# Varying a nanobody against a RelE/ParE family toxin

A phenylalanine on a helix, with isoleucines and charged side chains nearby, marks a site on a bacterial RelE/ParE family toxin from a type II toxin-antitoxin system. The structures and outcomes described here are all computed, with no binding measured.

Target toxin: MFYKVLYKKEAKKFIKKNKIYGIKFMKAFDEISKDKNKIFEYDIKKYIHKDYYDIFRMRIGDYRAIFRIIDTEIVILVFDIDSRGEIYKK

Starting nanobody: EVQLVESGGGLVQPGGSLRLSCAASRFPFFLYNMYWVRQAPGKGLEWVSEISHNGATTKYPDSVKGRFTISRDNAKNTLYLQMNSLRPEDTAVYYCAARFALNKPPPGGLDFDYRGQGTLVTVSS

In silico complex, binder last:
């Protein structure tokens, strides 16, 4: 079962601005979208949010992607990708 | 909201059996290690069983080993506990709990991302 990967505005901005890490994150989410078990090959932690309980953070180098896995819609939704310092502020 | 809903509790005689279920919804169940914990009257929480996210590894304390079997069905988003040879000391509220599989367990072993409301098991004559 293949998930659809959607990138929101802030994630798209990062991918455009930082091509090396943008490609690394896009490759990671593409692999996971095709085989959910690939998620265990990446540095992913639960992201604590006061309003949402199904948000996760993937780390690659100094950058973090914040995303949801929405099983009912078969979607991986990537909200944002940024450095450790900047992702904390958001 | 995340939901963990336990069922299958009740009154049973010593030596009897019960099967508990936990229906999970609104989170990606397959990413979570699952747990049964219990709280006897007037006592703290006690870890009862653990099953890995893919079902490959199960763990039990000596107090229930050989009598209790944890299992999961990731297609149905359901966790189970088969309890055999029940004893009066097994009387407790049993809770289903979840922890994201890639988070390292904290010291003490009782810090979960989610916990249900519990189901009462009473073992008495």
């Amino acid at each position: 079962m293949f998930y659809k990967v959607l990138y929101k505005k802030e994630a798209k901005k990062f991918i455009k601005k930082n091509k090396i890490y943008g490609i690394k994150f896009m490759k990671a989410f593409d692999e996971i979208s095709k085989d959910k078990n690939k998620i265990f090959e990446y540095d992913i932690k639960k992201y604590i949010h006061k309003d949402y309980y199904d948000i996760f953070r993937m780390r690659i180098g100094d950058y973090r992607a914040i995303f949801r896995i929405i099983d009912t819609e078969i979607v991986i939704l990537v909200f944002d990708i940024d450095s450790r310092g900047e992702i904390y502020k958001k | 909201e995340v939901q963990l809903v336990e069922s299958g509790g009740g009154l049973v005689q010593p030596g009897g059996s019960l099967r508990l279920s936990c229906a999970a919804s609104r989170f990606p169940f397959f990413l979570y290690n699952m747990y049964w914990v219990r709280q006897a009257p007037g006592k703290g929480l006690e870890w009862v069983s653990e099953i890995s996210h893919n079902g490959a590894t199960t763990k039990y304390p000596d107090s229930v080993k050989g009598r209790f079997t944890i299992s999961r069905d990731n297609a149905k988003n359901t966790l189970y506990l088969q309890m055999n040879s029940l004893r009066p000391e097994d009387t407790a509220v049993y809770y289903c709990a979840a922890r994201f599989a890639l988070n390292k367990p904290p010291p003490g072993g009782l810090d979960f991302d989610y916990r249900g409301q519990g189901t009462l098991v009473t073992v008495s004559s």

Numbering runs sequentially along each chain, without an antibody scheme. Each trial makes one replacement in the current lead, initially the starting nanobody, which has no reliably predicted placement on the toxin.

## Trial 1: F100W

F100W ranks lower than the start, so Phe100 stays. It enlarges an aromatic side chain in CDR3, but neither version is placed reliably enough for contacts to explain the drop.

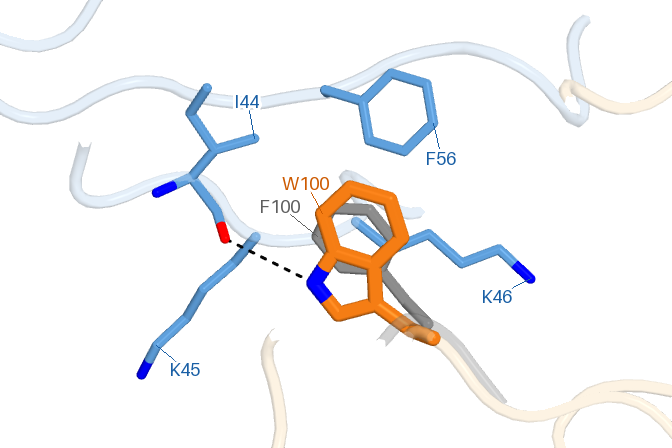
F100W, with the old side chain gray, the new one orange, and target Ile44, Lys45, Lys46 and Phe56 blue. Dashes in these pictures mark polar contacts in a single prediction; the discussion ignores those that don't recur across predictions.

## Trial 2: Y114S

Y114S leaves the ranking about level and is set aside. Serine trades a CDR3 ring for a small polar group and finds no consistent partner on the target.

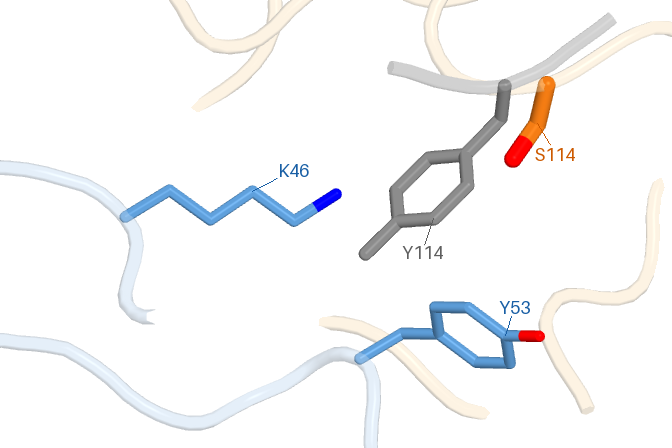
Y114S beside target Lys46 and Tyr53.

## Trial 3: F30Y

With F30Y, the design ranks much as before, and the start remains the current lead. The CDR1 ring gains a hydroxyl, but the nanobody's placement stays uncertain.

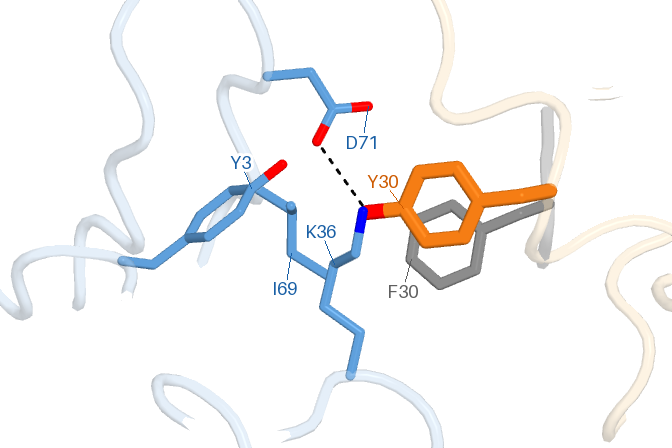
F30Y with target Tyr3, Lys36, Ile69 and Asp71.

## Trial 4: Y114R

Y114R is expected neither to help nor to hurt, and is not kept. Adding a positive charge to CDR3 yields no dependable arrangement to interpret.

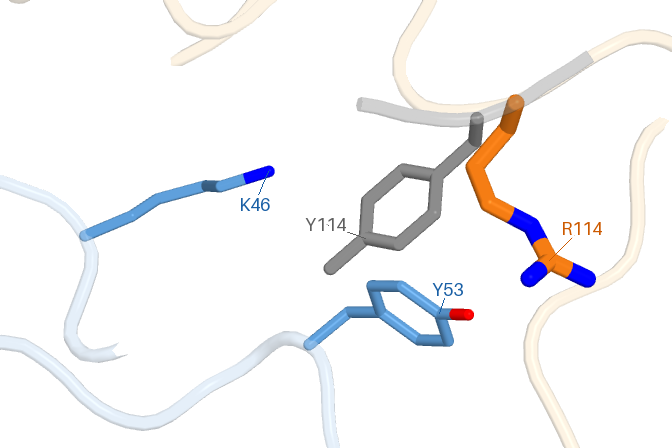
Y114R near target Lys46 and Tyr53.

## Trial 5: P28N

P28N ranks higher and becomes the current lead. The previously unplaced nanobody now has a defined interface. In CDR1, Asn28 hydrogen-bonds to target Asp54 through both backbone and side chain, and rests against target Ile69 while bonding to its backbone. Proline has neither a backbone NH nor a polar side chain, so supplying them plausibly anchors the loop.

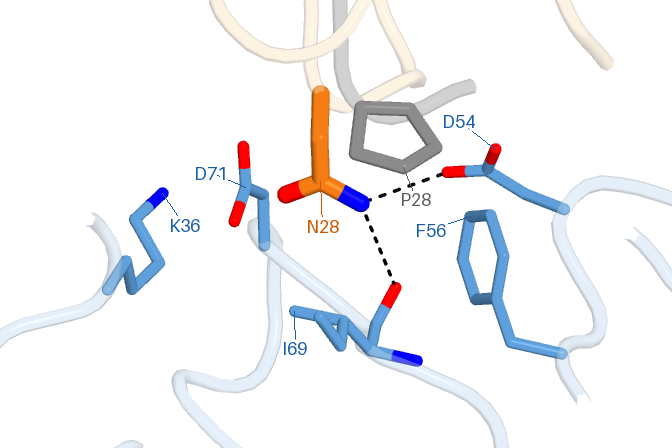
P28N among target Asp54, Phe56, Ile69 and Asp71.

## Trial 6: L31S

L31S is expected to make a far weaker binder and is dropped. Leu31 in CDR1 lies against Ile39 and Phe40 on the target's helix, whereas the serine variant cannot be placed reliably. Serine is probably too polar for this greasy patch.

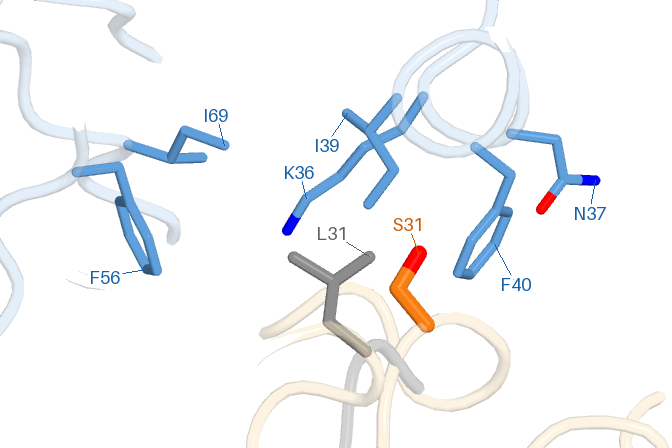
L31S facing target Ile39, Phe40 and Phe56.

## Trial 7: F30W

F30W is expected to help, and joins P28N in the current lead. Phe30 touches only target Lys36, while Trp30 also reaches target Ile39 and Ile69 and hydrogen-bonds to Asp71. The nanobody's Asn28 switches a hydrogen bond from target Asp54 to Asp71. Tryptophan's broad ring and NH donor seem suited to this border between nonpolar and acidic surface.

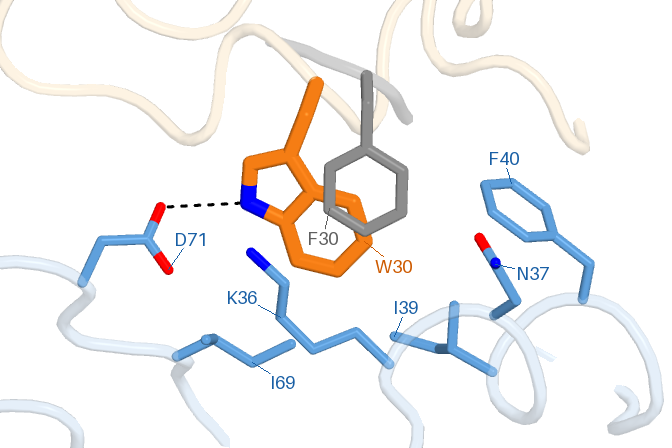
F30W with target Lys36, Ile39, Ile69 and Asp71.

## Trial 8: L102V

The ranking hardly moves with L102V, so leucine stays. In CDR3, Leu102 meets target Phe40 and Ile44. The shorter valine keeps only Phe40, while the nanobody's Asn28 gains contact with target Phe56. Reaching Ile44 from here appears dispensable.

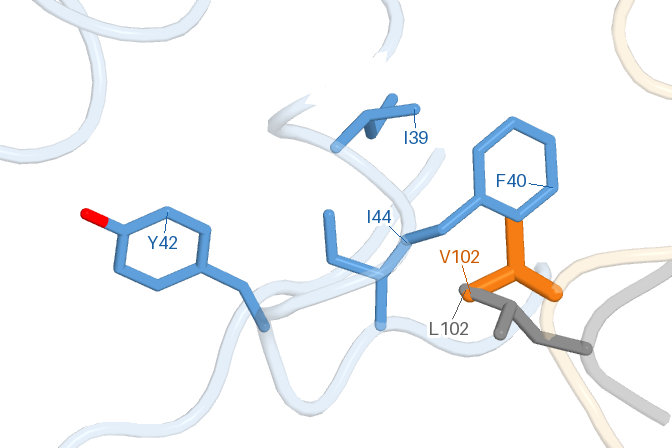
L102V beside target Phe40 and Ile44.

## Trial 9: A101F

A101F ranks far lower and is discarded. Ala101 in CDR3 just grazes target Phe40. Phenylalanine makes fuller contact, but the nanobody's Leu102 loses its own contact with that ring. The added bulk may displace its neighbour and disturb the loop.

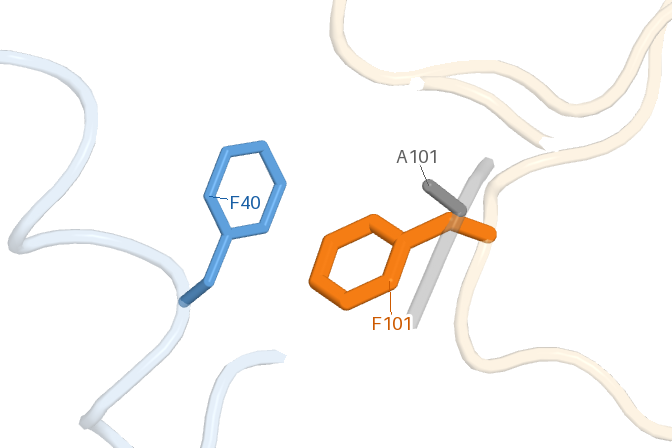
A101F next to target Phe40.

## Trial 10: W30I

A weaker binder is expected from W30I, so Trp30 stays. Isoleucine only brushes target Lys36 and Phe40, giving up tryptophan's broad contact and its bond to Asp71. On the nanobody, Asn28 bonds to target Lys36 and Asp54 in place of Asp71, Leu31 loses target Phe56, and Phe100 gains target Ile39. Hydrophobicity alone seems insufficient here.

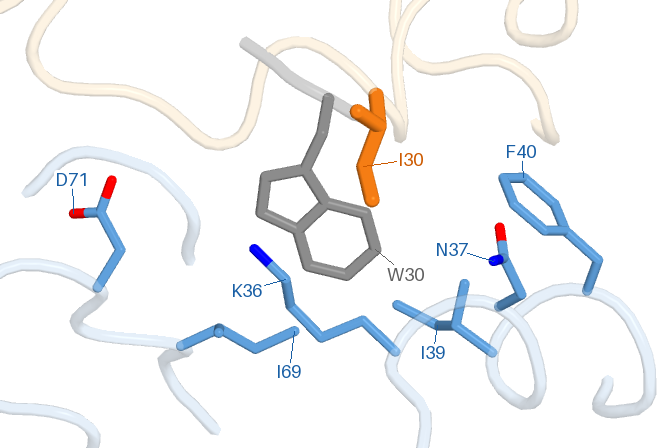
W30I among target Lys36, Phe40, Ile69 and Asp71.

## Trial 11: W30G

W30G ranks lower and is not carried forward. Glycine retains none of tryptophan's contacts, and the surrounding interface shifts as it does with isoleucine. That shared pattern points to loss of the indole ring as the likely cause.

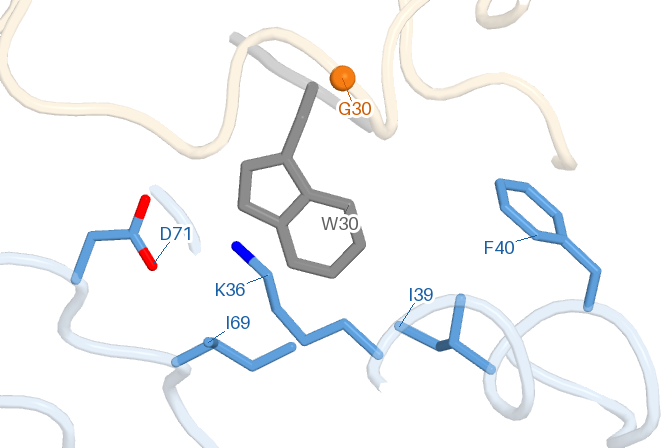
W30G with target Lys36, Ile39, Ile69 and Asp71.

## Trial 12: N103T

N103T is expected to give a stronger binder and enters the current lead. Asn103 in CDR3 skims target Lys45, and threonine has no lasting target contact, so contacts do not explain the gain. An effect of the branched side chain on loop shape is one possibility.

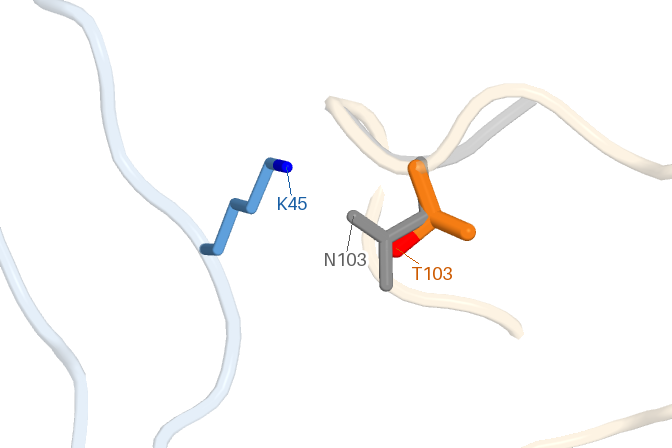
N103T near target Lys45.

## Trial 13: A56G

A56G ranks alongside the current lead and is left out. Neither residue at this CDR2 position consistently touches the toxin, which may be why removing a methyl group matters little.

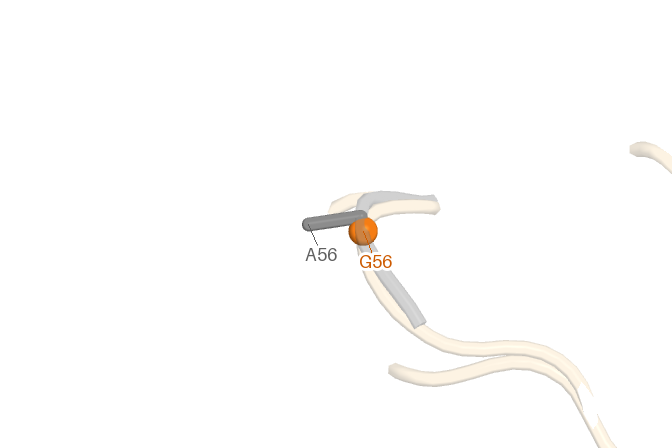
A56G, with no target residue close enough to draw.

## Trial 14: L102F

Little change is expected from L102F, and Leu102 is retained. In the current lead, leucine touches only target Phe40, while phenylalanine adds Ile39 and Ile44. The nanobody's Asn28 gains target Phe56, but its Phe27 and Asp113 lose target Asp54 and Lys46, respectively. These gains and losses may cancel.

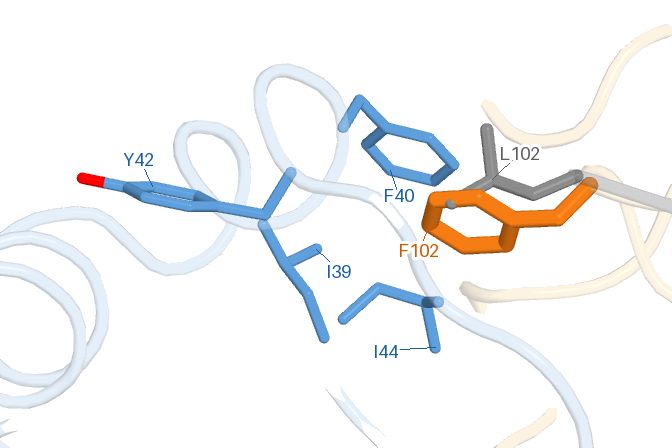
L102F beside target Ile39, Phe40 and Ile44.

## Trial 15: L31K

L31K is expected to hurt greatly and is rejected. Leu31 nestles among target Ile39, Phe40 and Phe56, but with lysine the placement becomes uncertain. Since both small serine and long lysine fare badly, polarity is a likelier problem than length.

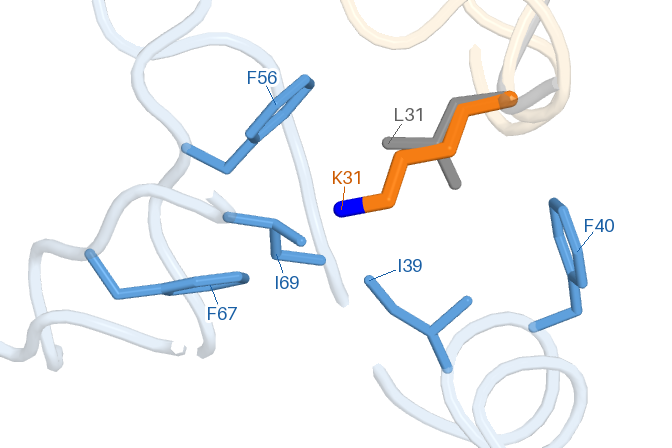
L31K laid onto the earlier design's pose, with target Ile39, Phe40 and Phe56.

## Trial 16: N28F

N28F ranks far lower, leaving the current lead unchanged. Asn28 hydrogen-bonds to target Asp54, Asp71 and the backbone of Ile69, whereas the variant has no trustworthy placement. Phenylalanine, like proline, lacks a polar side chain, suggesting that a backbone NH alone is not enough.

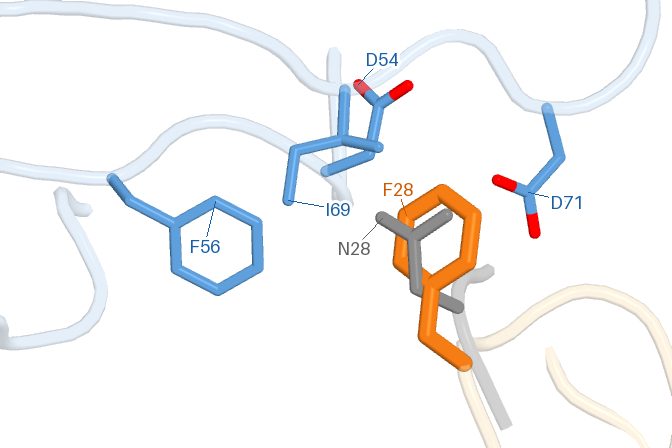
N28F among target Asp54, Phe56, Ile69 and Asp71.

## The design with P28N, F30W and N103T

The best design carries these three replacements and ranks far higher than the start. Its interface is predicted with moderate confidence.

Final nanobody: EVQLVESGGGLVQPGGSLRLSCAASRFNFWLYNMYWVRQAPGKGLEWVSEISHNGATTKYPDSVKGRFTISRDNAKNTLYLQMNSLRPEDTAVYYCAARFALTKPPPGGLDFDYRGQGTLVTVSS

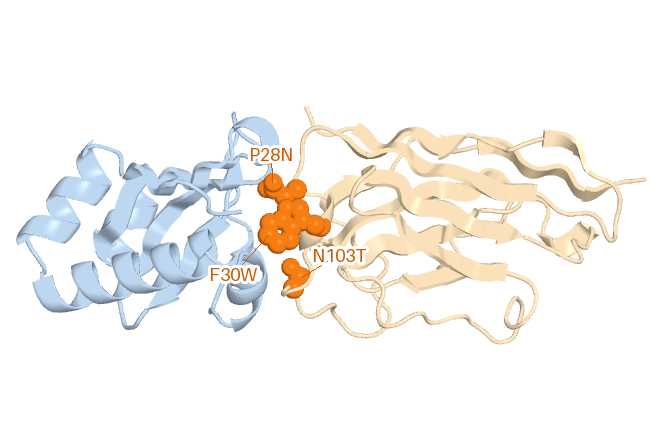
The final complex, with the target pale blue, the nanobody pale orange, and side chains that differ from the start as orange spheres.

## What this target wants

The predictions favor a CDR1 that matches both the hydrophobic patch around target Phe40 and its acidic edge. That means a compact hydrogen-bonding asparagine at nanobody position 28, tryptophan at 30 for broad contact and a bond to target Asp71, and nonpolar leucine at 31.

In CDR3, they favor Phe100, which lies against target Ile44, Lys45, Lys46 and Phe56, along with small Ala101 and, for unclear reasons, Thr103. Position 102 accepts valine, leucine or phenylalanine. The nanobody's Tyr32 and Tyr114 hydrogen-bond to target Lys46, but their importance is unsettled: Tyr32 is never varied, and Tyr114 only before the interface is defined.

The changes to avoid in the nanobody, by these predictions, are proline or phenylalanine at 28, loss of the ring at 30, polar or charged residues at 31, and extra aromatic bulk at 100 or 101.